# Reshaping a nanobody against a CENP-V/GFA domain protein

The starting design was a 113-residue nanobody set against a CENP-V/GFA domain-containing protein from Sphingomonadales. Every structure and binding outcome here was computed, and none was measured. Residues are numbered sequentially along each chain, not by an antibody scheme.

Target: MGLVIAAGETREGGCHCGAVRFSFTVPEGAIIRRCNCTICAMKGVVMLDVPMASLKITRGEDALTLYTFGSGQAKHRFCSRCGIHTFHQLRSEPDHYGVNLACVDGVSIYELAQVPVFNGQRHPGDGNAYEYTGVLRFAPIKP

Starting nanobody: EVQLVESGGGVVQPGGSLRLSCVASRISISILVMAWYRQTPGNQRDWLATILPSGRTYYADSVKGRFTVSRDNAKNTVYLQMNSLRPEDTALYYCRDLITNYWGQGTLVTVSS

In silico complex, binder last:
């Protein structure tokens, strides 16, 4: 299966159990990243930023559970049946979702050569610079 | 290999305005997370502004309301419009691609009477 994500392409995804399904259009300049804030680190998510307007829930809207904390600006959605985090409304770009890239059909996050880490611990919404703190790189055992 | 070239610096009186340009080559700016920084001698580079591929912008408190970052994808150029300039804005100004950590050469802005 291909893991290529191309701008303009319509992609589909969902949770593990199948109760929640969604589709979206890959934007030009799609950002793939991790975030070092506690919730994103604990979820282990590699996220793909997509415009909220392009994401359609195609199954199981009533199975999505909302989690918020702190300021409540970031809205995290996960399947109430299997617990998989599907997407969350971004604090850094509130008209965008961060989609759990592992939920996208045909994607293996372990085929990404590198993943930049956004500095969510010093978030721009708190008056800090918009910045990245590092890059996680995949190093094949047998190159 | 992204190449970034700044221009538009110069000498301006306090209260004046300048527009800086950052032209990118070998990649479309429409997919880049671009930022402006400035540096005075003996100091670290200070972050000023960031513009996302979506067009969303972020500003340091010290320049908010006076500086505006924007871009023109057709010209592959990011701009920094600087208004109400003060002597403390005198610095070397850089643009930067935040993901690859690639910098331009800088363009000098001097605010003096």
């Amino acid at each position: 299966m291909g893991l290529v994500i191309a701008a303009g392409e319509t992609r589909e995804g969902g949770c593990h159990c199948g109760a929640v399904r969604f589709s979206f259009t890959v934007p030009e300049g799609a950002i793939i990243r991790r975030c070092n804030c506690t919730i994103c680190a604990m979820k282990g998510v590699v996220m793909l930023d997509v415009p909220m307007a392009s994401l359609k829930i195609t199954r199981g809207e009533d199975a999505l559970t909302l989690y918020t904390f702190g300021s409540g600006q970031a809205k995290h959605r996960f399947c109430s049946r299997c617990g998989i985090h599907t997407f969350h409304q971004l604090r850094s770009e509130p008209d965008h979702y961060g989609v759990n890239l592992a939920c996208v059909d045909g994607v293996s996050i372990y085929e990404l050569a590198q993943v930049p880490v956004f500095n969510g611990q010093r978030h721009p919404g708190d008056g800090n610079a918009y910045e990245y703190t590092g890059v996680l790189r995949f190093a094949p055992i047998k190159p | 290999e992204v190449q970034l070239v700044e221009s538009g610096g110069g000498v301006v009186q306090p209260g004046g305005s300048l527009r800086l340009s950052c032209v990118a080559s070998r990649i479309s700016i429409s997919i880049l997370v671009m930022a402006w920084y400035r540096q005075t001698p003996g100091n670290q580079r200070d972050w000023l502004a960031t513009i996302l591929p979506s067009g969303r912008t972020y500003y340091a408190d010290s320049v908010k309301g006076r500086f505006t970052v924007s871009r023109d994808n057709a010209k592959n150029t990011v701009y920094l419009q600087m208004n109400s300039l003060r002597p403390e804005d005198t610095a070397l100004y850089y643009c930067r691609d935040l993901i690859t950590n690639y910098w331009g050469q800088g363009t000098l802005v001097t605010v003096s009477s």

The nanobody gathered around the target's loop residue Tyr130, touching it with Val33 in CDR1, Thr50, Leu52 and Tyr58 in CDR2, and Leu98 in CDR3. On one side, Ser54 and Arg56 met the target's Glu93. On the other, Ile99 lay against the target's Pro116 and Tyr132. Each mutant was built from and compared with the parent, the best design up to that point.

## 1. V33A, P53G and T100R

Val33 rested on the target's Tyr130 and Pro53 on its Ile31, while Thr100 in CDR3 had no lasting contact. Predicted affinity fell sharply. No reliable pose emerged, perhaps because the smaller side chains gave up packing, though no replacement could be blamed individually.

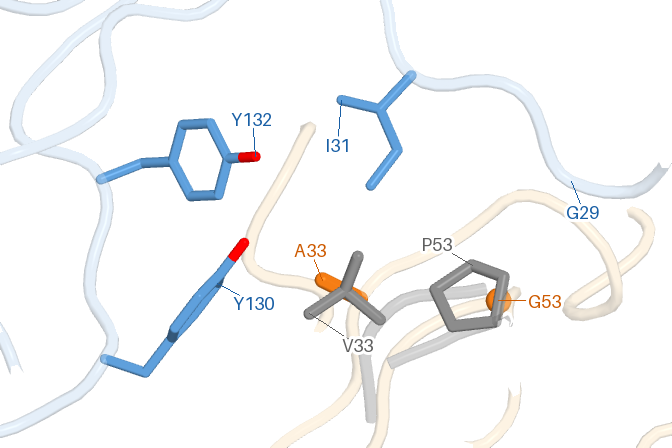
V33A and P53G near target Gly29, Ile31, Tyr130 and Tyr132, with old side chains gray, new ones orange and target residues blue. Here and below, any dashes link polar atoms that lie close in one sampled model; the discussion ignores those that don't recur across predictions.

## 2. L52E

Leu52 lay against the target's Glu93 and Tyr130. With glutamate there, binding was expected to increase, and the mutant became the parent.

Glu52 packed on the target's Ile31 and Tyr130 and hydrogen-bonded to Tyr130. Arg56 gained a salt bridge to Glu93, although Ser54 and Tyr58 lost hydrogen bonds. Glutamate probably suited the site because its stem could still pack while its tip accepted a hydrogen bond.

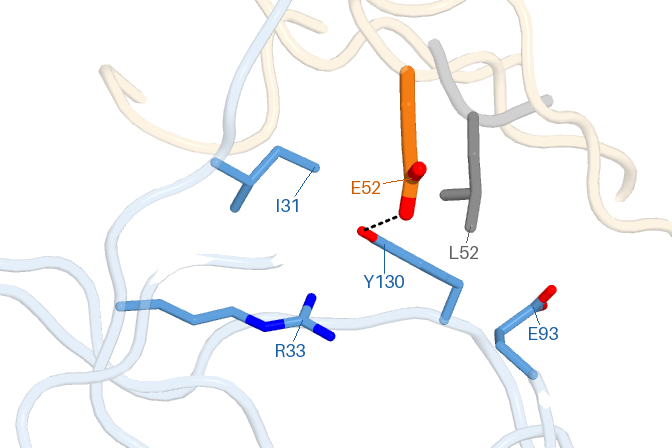
L52E with target Ile31, Arg33, Glu93 and Tyr130.

## 3. S54N

Ser54 in CDR2 now only grazed the target's Glu28 and Gly29. The computed outcome was a gain, and S54N was carried forward.

Asn54 brushed those residues and also the target's Ile31, Asp49 and His96, while Glu52 gained a salt bridge to the target's Arg33. The benefit may therefore have been indirect, through a better-seated loop.

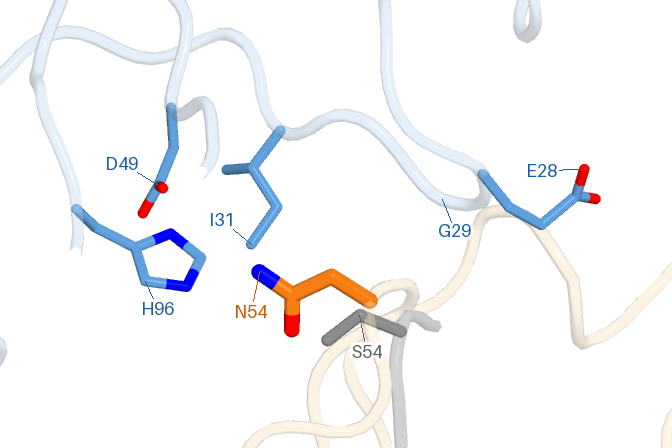
S54N with target Glu28, Gly29, Ile31, Asp49 and His96.

## 4. S30R, T50A and L98D

Ser30 in CDR1 skimmed the target's Gly29, and Thr50 and Leu98 both leaned on its Tyr130. The prediction was a heavy loss, with no dependable pose. Trading leucine for a carboxylate near the target's aromatic rings and acidic Glu131 was one plausible cause among the three changes.

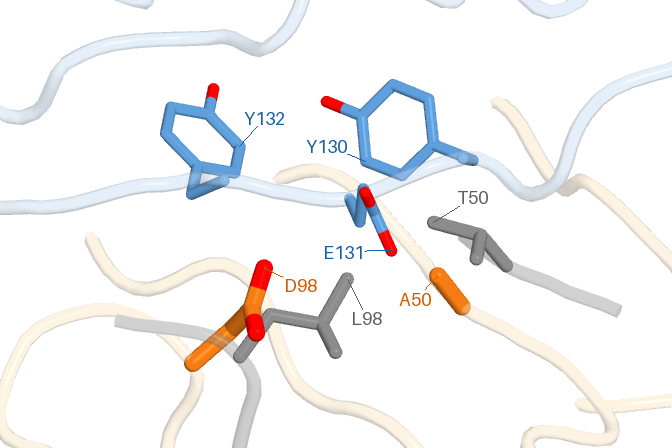
L98D and T50A with target Tyr130, Glu131 and Tyr132.

## 5. T50A, N54A and R56H

Thr50 touched the target's Tyr130, and Asn54 made only glancing contacts. Arg56, though close to the like-charged target Arg33, salt-bridged to Asp49, packed on Glu93 and hydrogen-bonded to His96. Together the replacements greatly weakened the modelled interaction.

Ala50 still reached Tyr130, Ala54 grazed only Glu28 and Gly29, and His56 kept contact with Glu93 and His96. The salt bridge was gone, which may have contributed, since histidine is shorter than arginine and mostly uncharged.

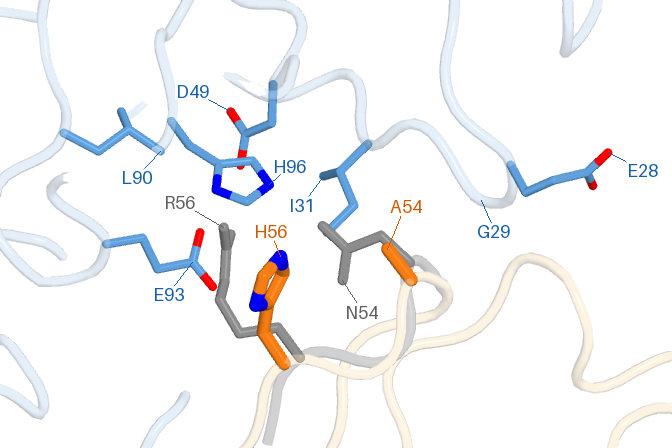
R56H and N54A with target Glu28, Gly29, Ile31, Asp49, Leu90, Glu93 and His96.

## 6. V33I

Val33 sat against the target's Tyr130 and Tyr132. The predicted effect of isoleucine was strongly negative, and the complex could not be placed with confidence. Since only a methyl group had been added, the space beside these rings was probably tight.

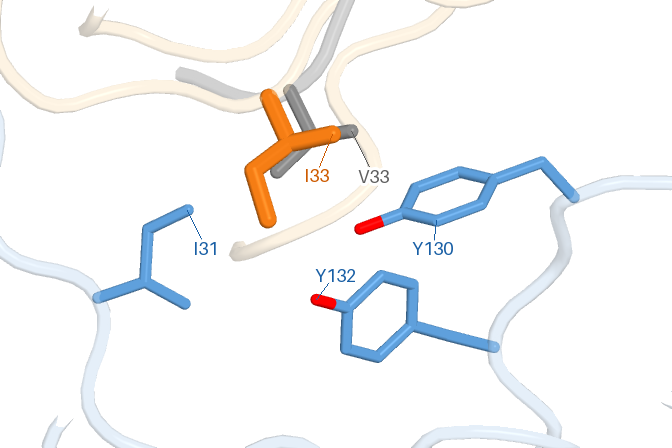
V33I with target Ile31, Tyr130 and Tyr132.

## 7. I31T, P53T and T100N

The nanobody's Ile31 and Thr100 had no persistent contacts, while Pro53 packed on the target's Gly29 and Ile31. Predicted affinity increased, and all three replacements entered the parent.

Thr53 hydrogen-bonded to the Gly29 backbone, which proline cannot do as a donor. Thr31 stayed free, and Asn100 just reached the target's Arg137. New hydrogen bonds joined framework Tyr37 to the target's Glu131, Thr50 to the Tyr130 backbone and Glu52 to Tyr132. Val33 and Leu98 left Tyr130, and Arg56 no longer crowded Arg33. The whole interface seemed to have resettled, so no single replacement could take the credit.

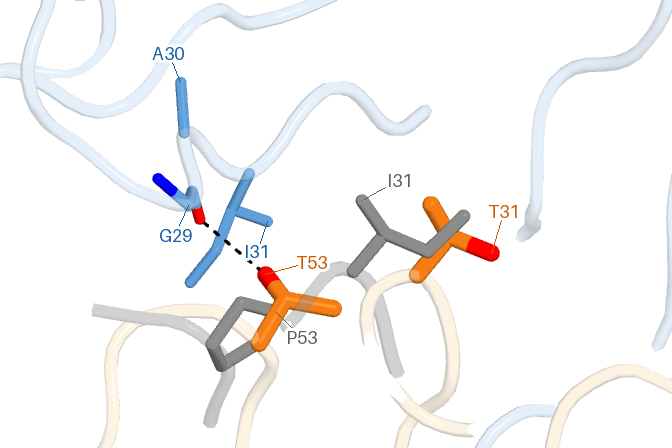
P53T and I31T with target Gly29, Ala30 and Ile31.

## 8. T53I, N54D and R56G

Thr53 and the Asn54 backbone both hydrogen-bonded to the target's Gly29, and Arg56 paired with its Glu93. This mutant was expected to bind less well than the parent.

Ile53 merely packed on Gly29, Asp54 on the target's Ile31, and Gly56 held no steady contact. Removing a positive charge and adding a negative one near acidic target residues probably compounded the loss of polar bonds.

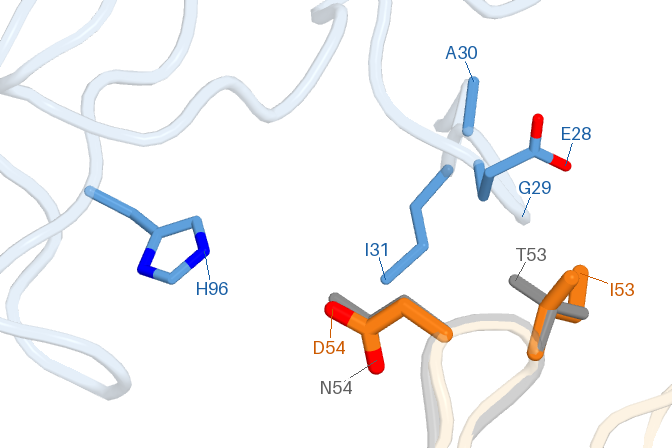
N54D and T53I with target Glu28, Gly29, Ala30, Ile31 and His96.

## 9. E52S

Glu52 packed on the target's Ile31 and Tyr130, salt-bridged to Arg33 and hydrogen-bonded to Tyr130 and Tyr132. The computed outcome for serine was a large loss.

Ser52 scarcely reached Ile31, and Asn54 lost its backbone bond to Gly29 and its packing on Ile31. Serine apparently lacked both the length and the charge this site called for.

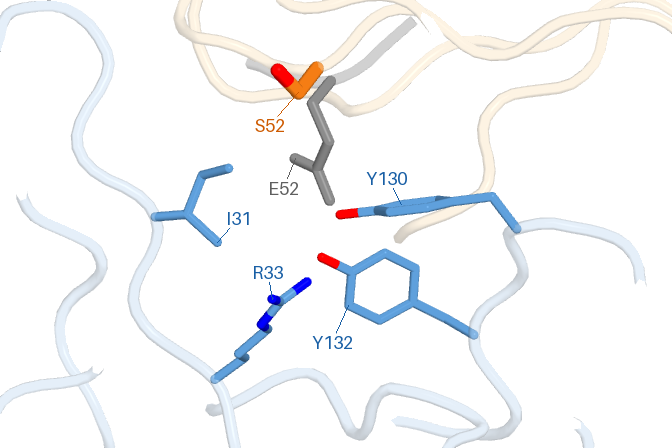
E52S with target Ile31, Arg33, Tyr130 and Tyr132.

## 10. T50Y, T53Y and Y58N

Thr50 and Thr53 bonded to the target backbone at Tyr130 and Gly29, respectively, while Tyr58 bonded to Glu93 and lay on Tyr130. The prediction was much poorer binding, without a credible pose. Large rings may not have fitted where threonines sat close to the target backbone, though shortening Tyr58 could also have mattered.

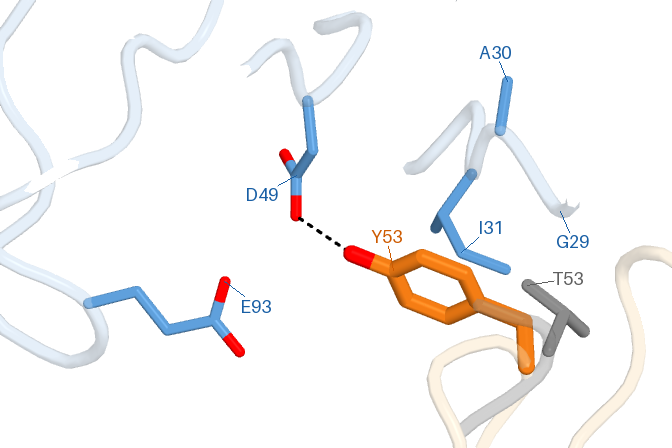
T53Y with target Gly29, Ala30, Ile31, Asp49 and Glu93.

## 11. E52D

This replacement kept the charge of Glu52, which linked the target's Arg33, Tyr130 and Tyr132, but removed one methylene. It severely weakened the predicted interaction and left no trustworthy pose. Charge alone seemed insufficient: the carboxylate probably needed glutamate's full reach.

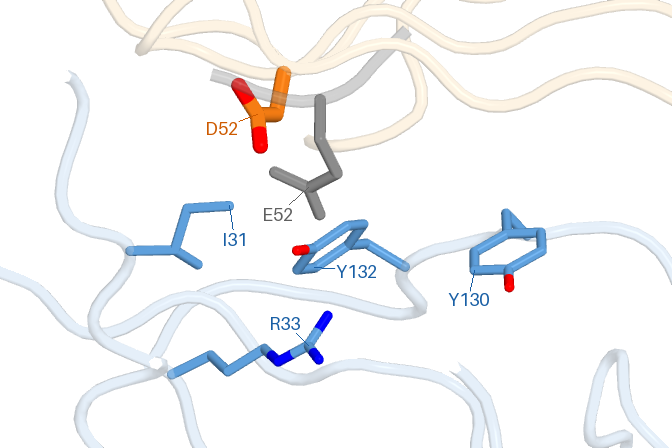
E52D with target Ile31, Arg33, Tyr130 and Tyr132.

## 12. T53V

Thr53 hydrogen-bonded to the target's Gly29 backbone, and valine offered a similar shape without the hydroxyl. The modelled effect was roughly neutral, so the parent stayed.

Val53 hardly touched Gly29, and Asn54 also lost its backbone bond there. Those bonds evidently contributed little, which argued against crediting the threonine hydroxyl for the gain in mutant 7.

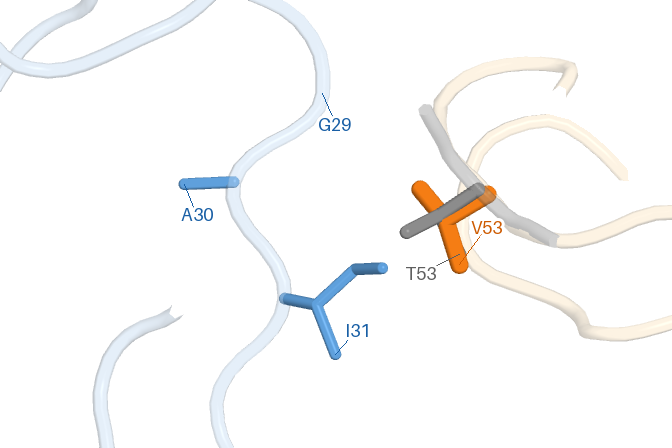
T53V with target Gly29, Ala30 and Ile31.

## 13. T50I, R56H and Y58V

Thr50 held the target's Tyr130, Arg56 its Glu93, and Tyr58 both. Predicted affinity dropped steeply, and no convincing pose was found. The combination removed a charge and two hydroxyls, probably loosening the hold on both target residues at once.

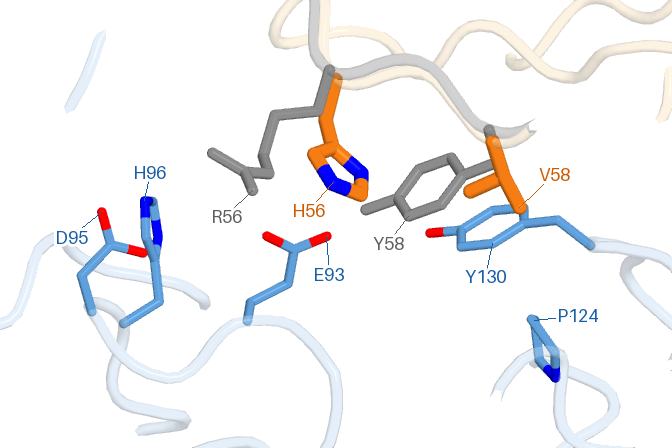
R56H and Y58V, laid onto the parent's pose, with target Glu93, Asp95, His96, Pro124 and Tyr130.

## 14. Y58R

Tyr58 spanned the target's Glu93 and Tyr130. With arginine, binding was expected to stay about level, and the replacement was not kept.

Arg58 still packed on Tyr130, salt-bridged to Glu93 and hydrogen-bonded to the target's Ser92 backbone. However, Arg56 again sat near the target's Arg33, and that repulsion may have offset the new bonds.

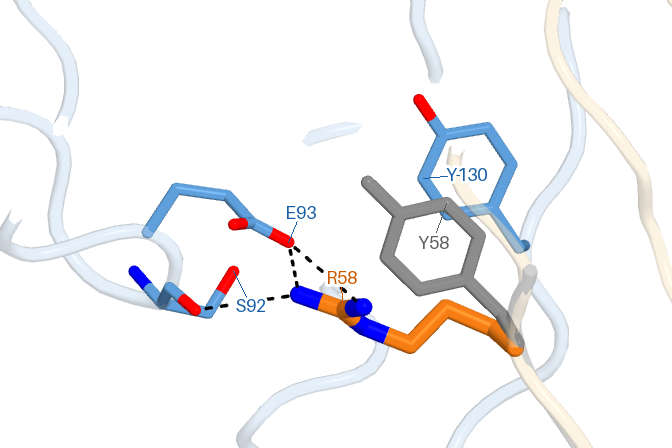
Y58R with target Ser92, Glu93 and Tyr130.

## 15. T53Q, R56H and N100W

Thr53 bonded to the target's Gly29, Arg56 paired with its Glu93, and Asn100 grazed its Arg137. The computed result was a major loss, with the pose unresolved. Every mutant that replaced Arg56 had fared worse, but each carried other changes, and here added bulk at positions 53 or 100 could equally have been responsible.

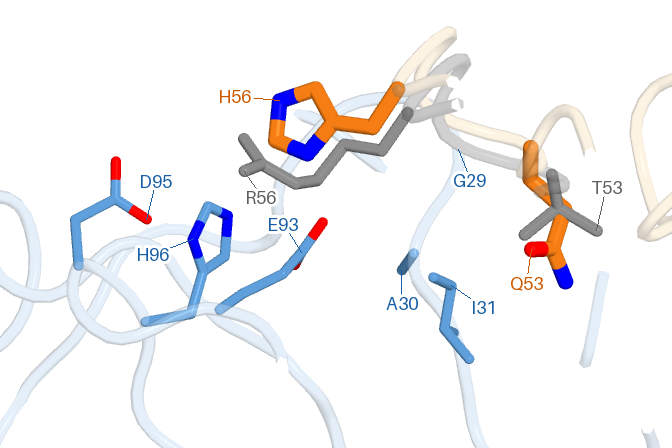
R56H and T53Q with target Gly29, Ala30, Ile31, Glu93, Asp95 and His96.

## 16. E52L

This replacement restored the original leucine where Glu52 engaged the target's Ile31, Arg33, Tyr130 and Tyr132. The predicted outcome was a loss.

Leu52 packed on Ile31 and Tyr130 but made no polar bonds, and framework Trp47 left Tyr130. Extra packing by Thr53, Tyr58 and Leu98 did not compensate. Leucine cost less than serine or aspartate had, suggesting that filling the space mattered as well as supplying the carboxylate.

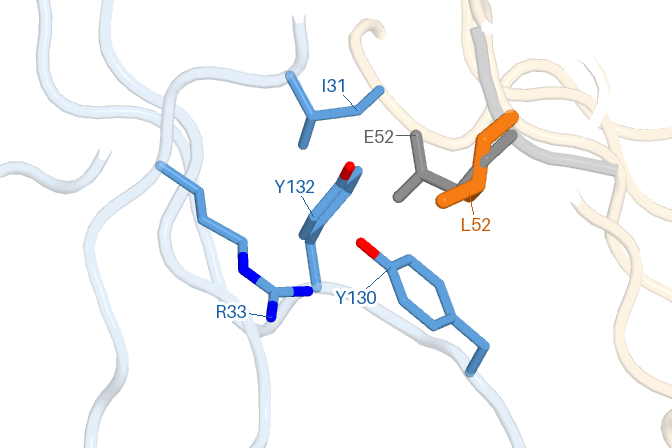
E52L with target Ile31, Arg33, Tyr130 and Tyr132.

## The resulting design

Mutant 7 was the best overall, carrying I31T, L52E, P53T, S54N and T100N. Its interface was modelled confidently, and it was predicted to bind far better than the starting design.

Final nanobody: EVQLVESGGGVVQPGGSLRLSCVASRISISTLVMAWYRQTPGNQRDWLATIETNGRTYYADSVKGRFTVSRDNAKNTVYLQMNSLRPEDTALYYCRDLINNYWGQGTLVTVSS

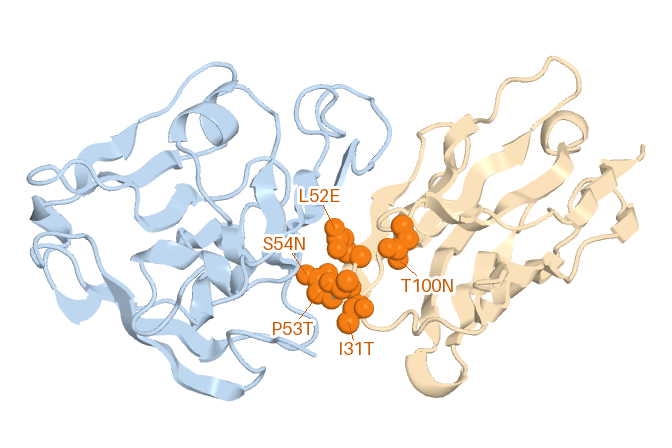
The final complex, with the target pale blue, the nanobody pale orange and side chains changed from the start as orange spheres.

## What the target wants

Above all, the predictions favored glutamate at nanobody position 52, long enough to pack on the target's Ile31 and Tyr130 while bonding to Arg33, Tyr130 and Tyr132. Around those tyrosines, the best design placed compact Val33 and Thr50, aromatic Trp47 and hydrophobic Ile99, while its Tyr37 and Arg96 engaged the target's Glu131.

Facing the target's Glu93, the predictions favored a long side chain with a polar tip at position 58, either tyrosine or arginine, and less certainly arginine at 56. Beside the target's Gly29, asparagine was preferred to serine at 54, and threonine or valine served at 53.

The clearest things to avoid were a shorter or purely hydrophobic residue at 52 and extra bulk at 33. Other replacements at 50 and 56, large ones at 53 and an acid at 98 also looked unfavorable, but were seen only in combinations.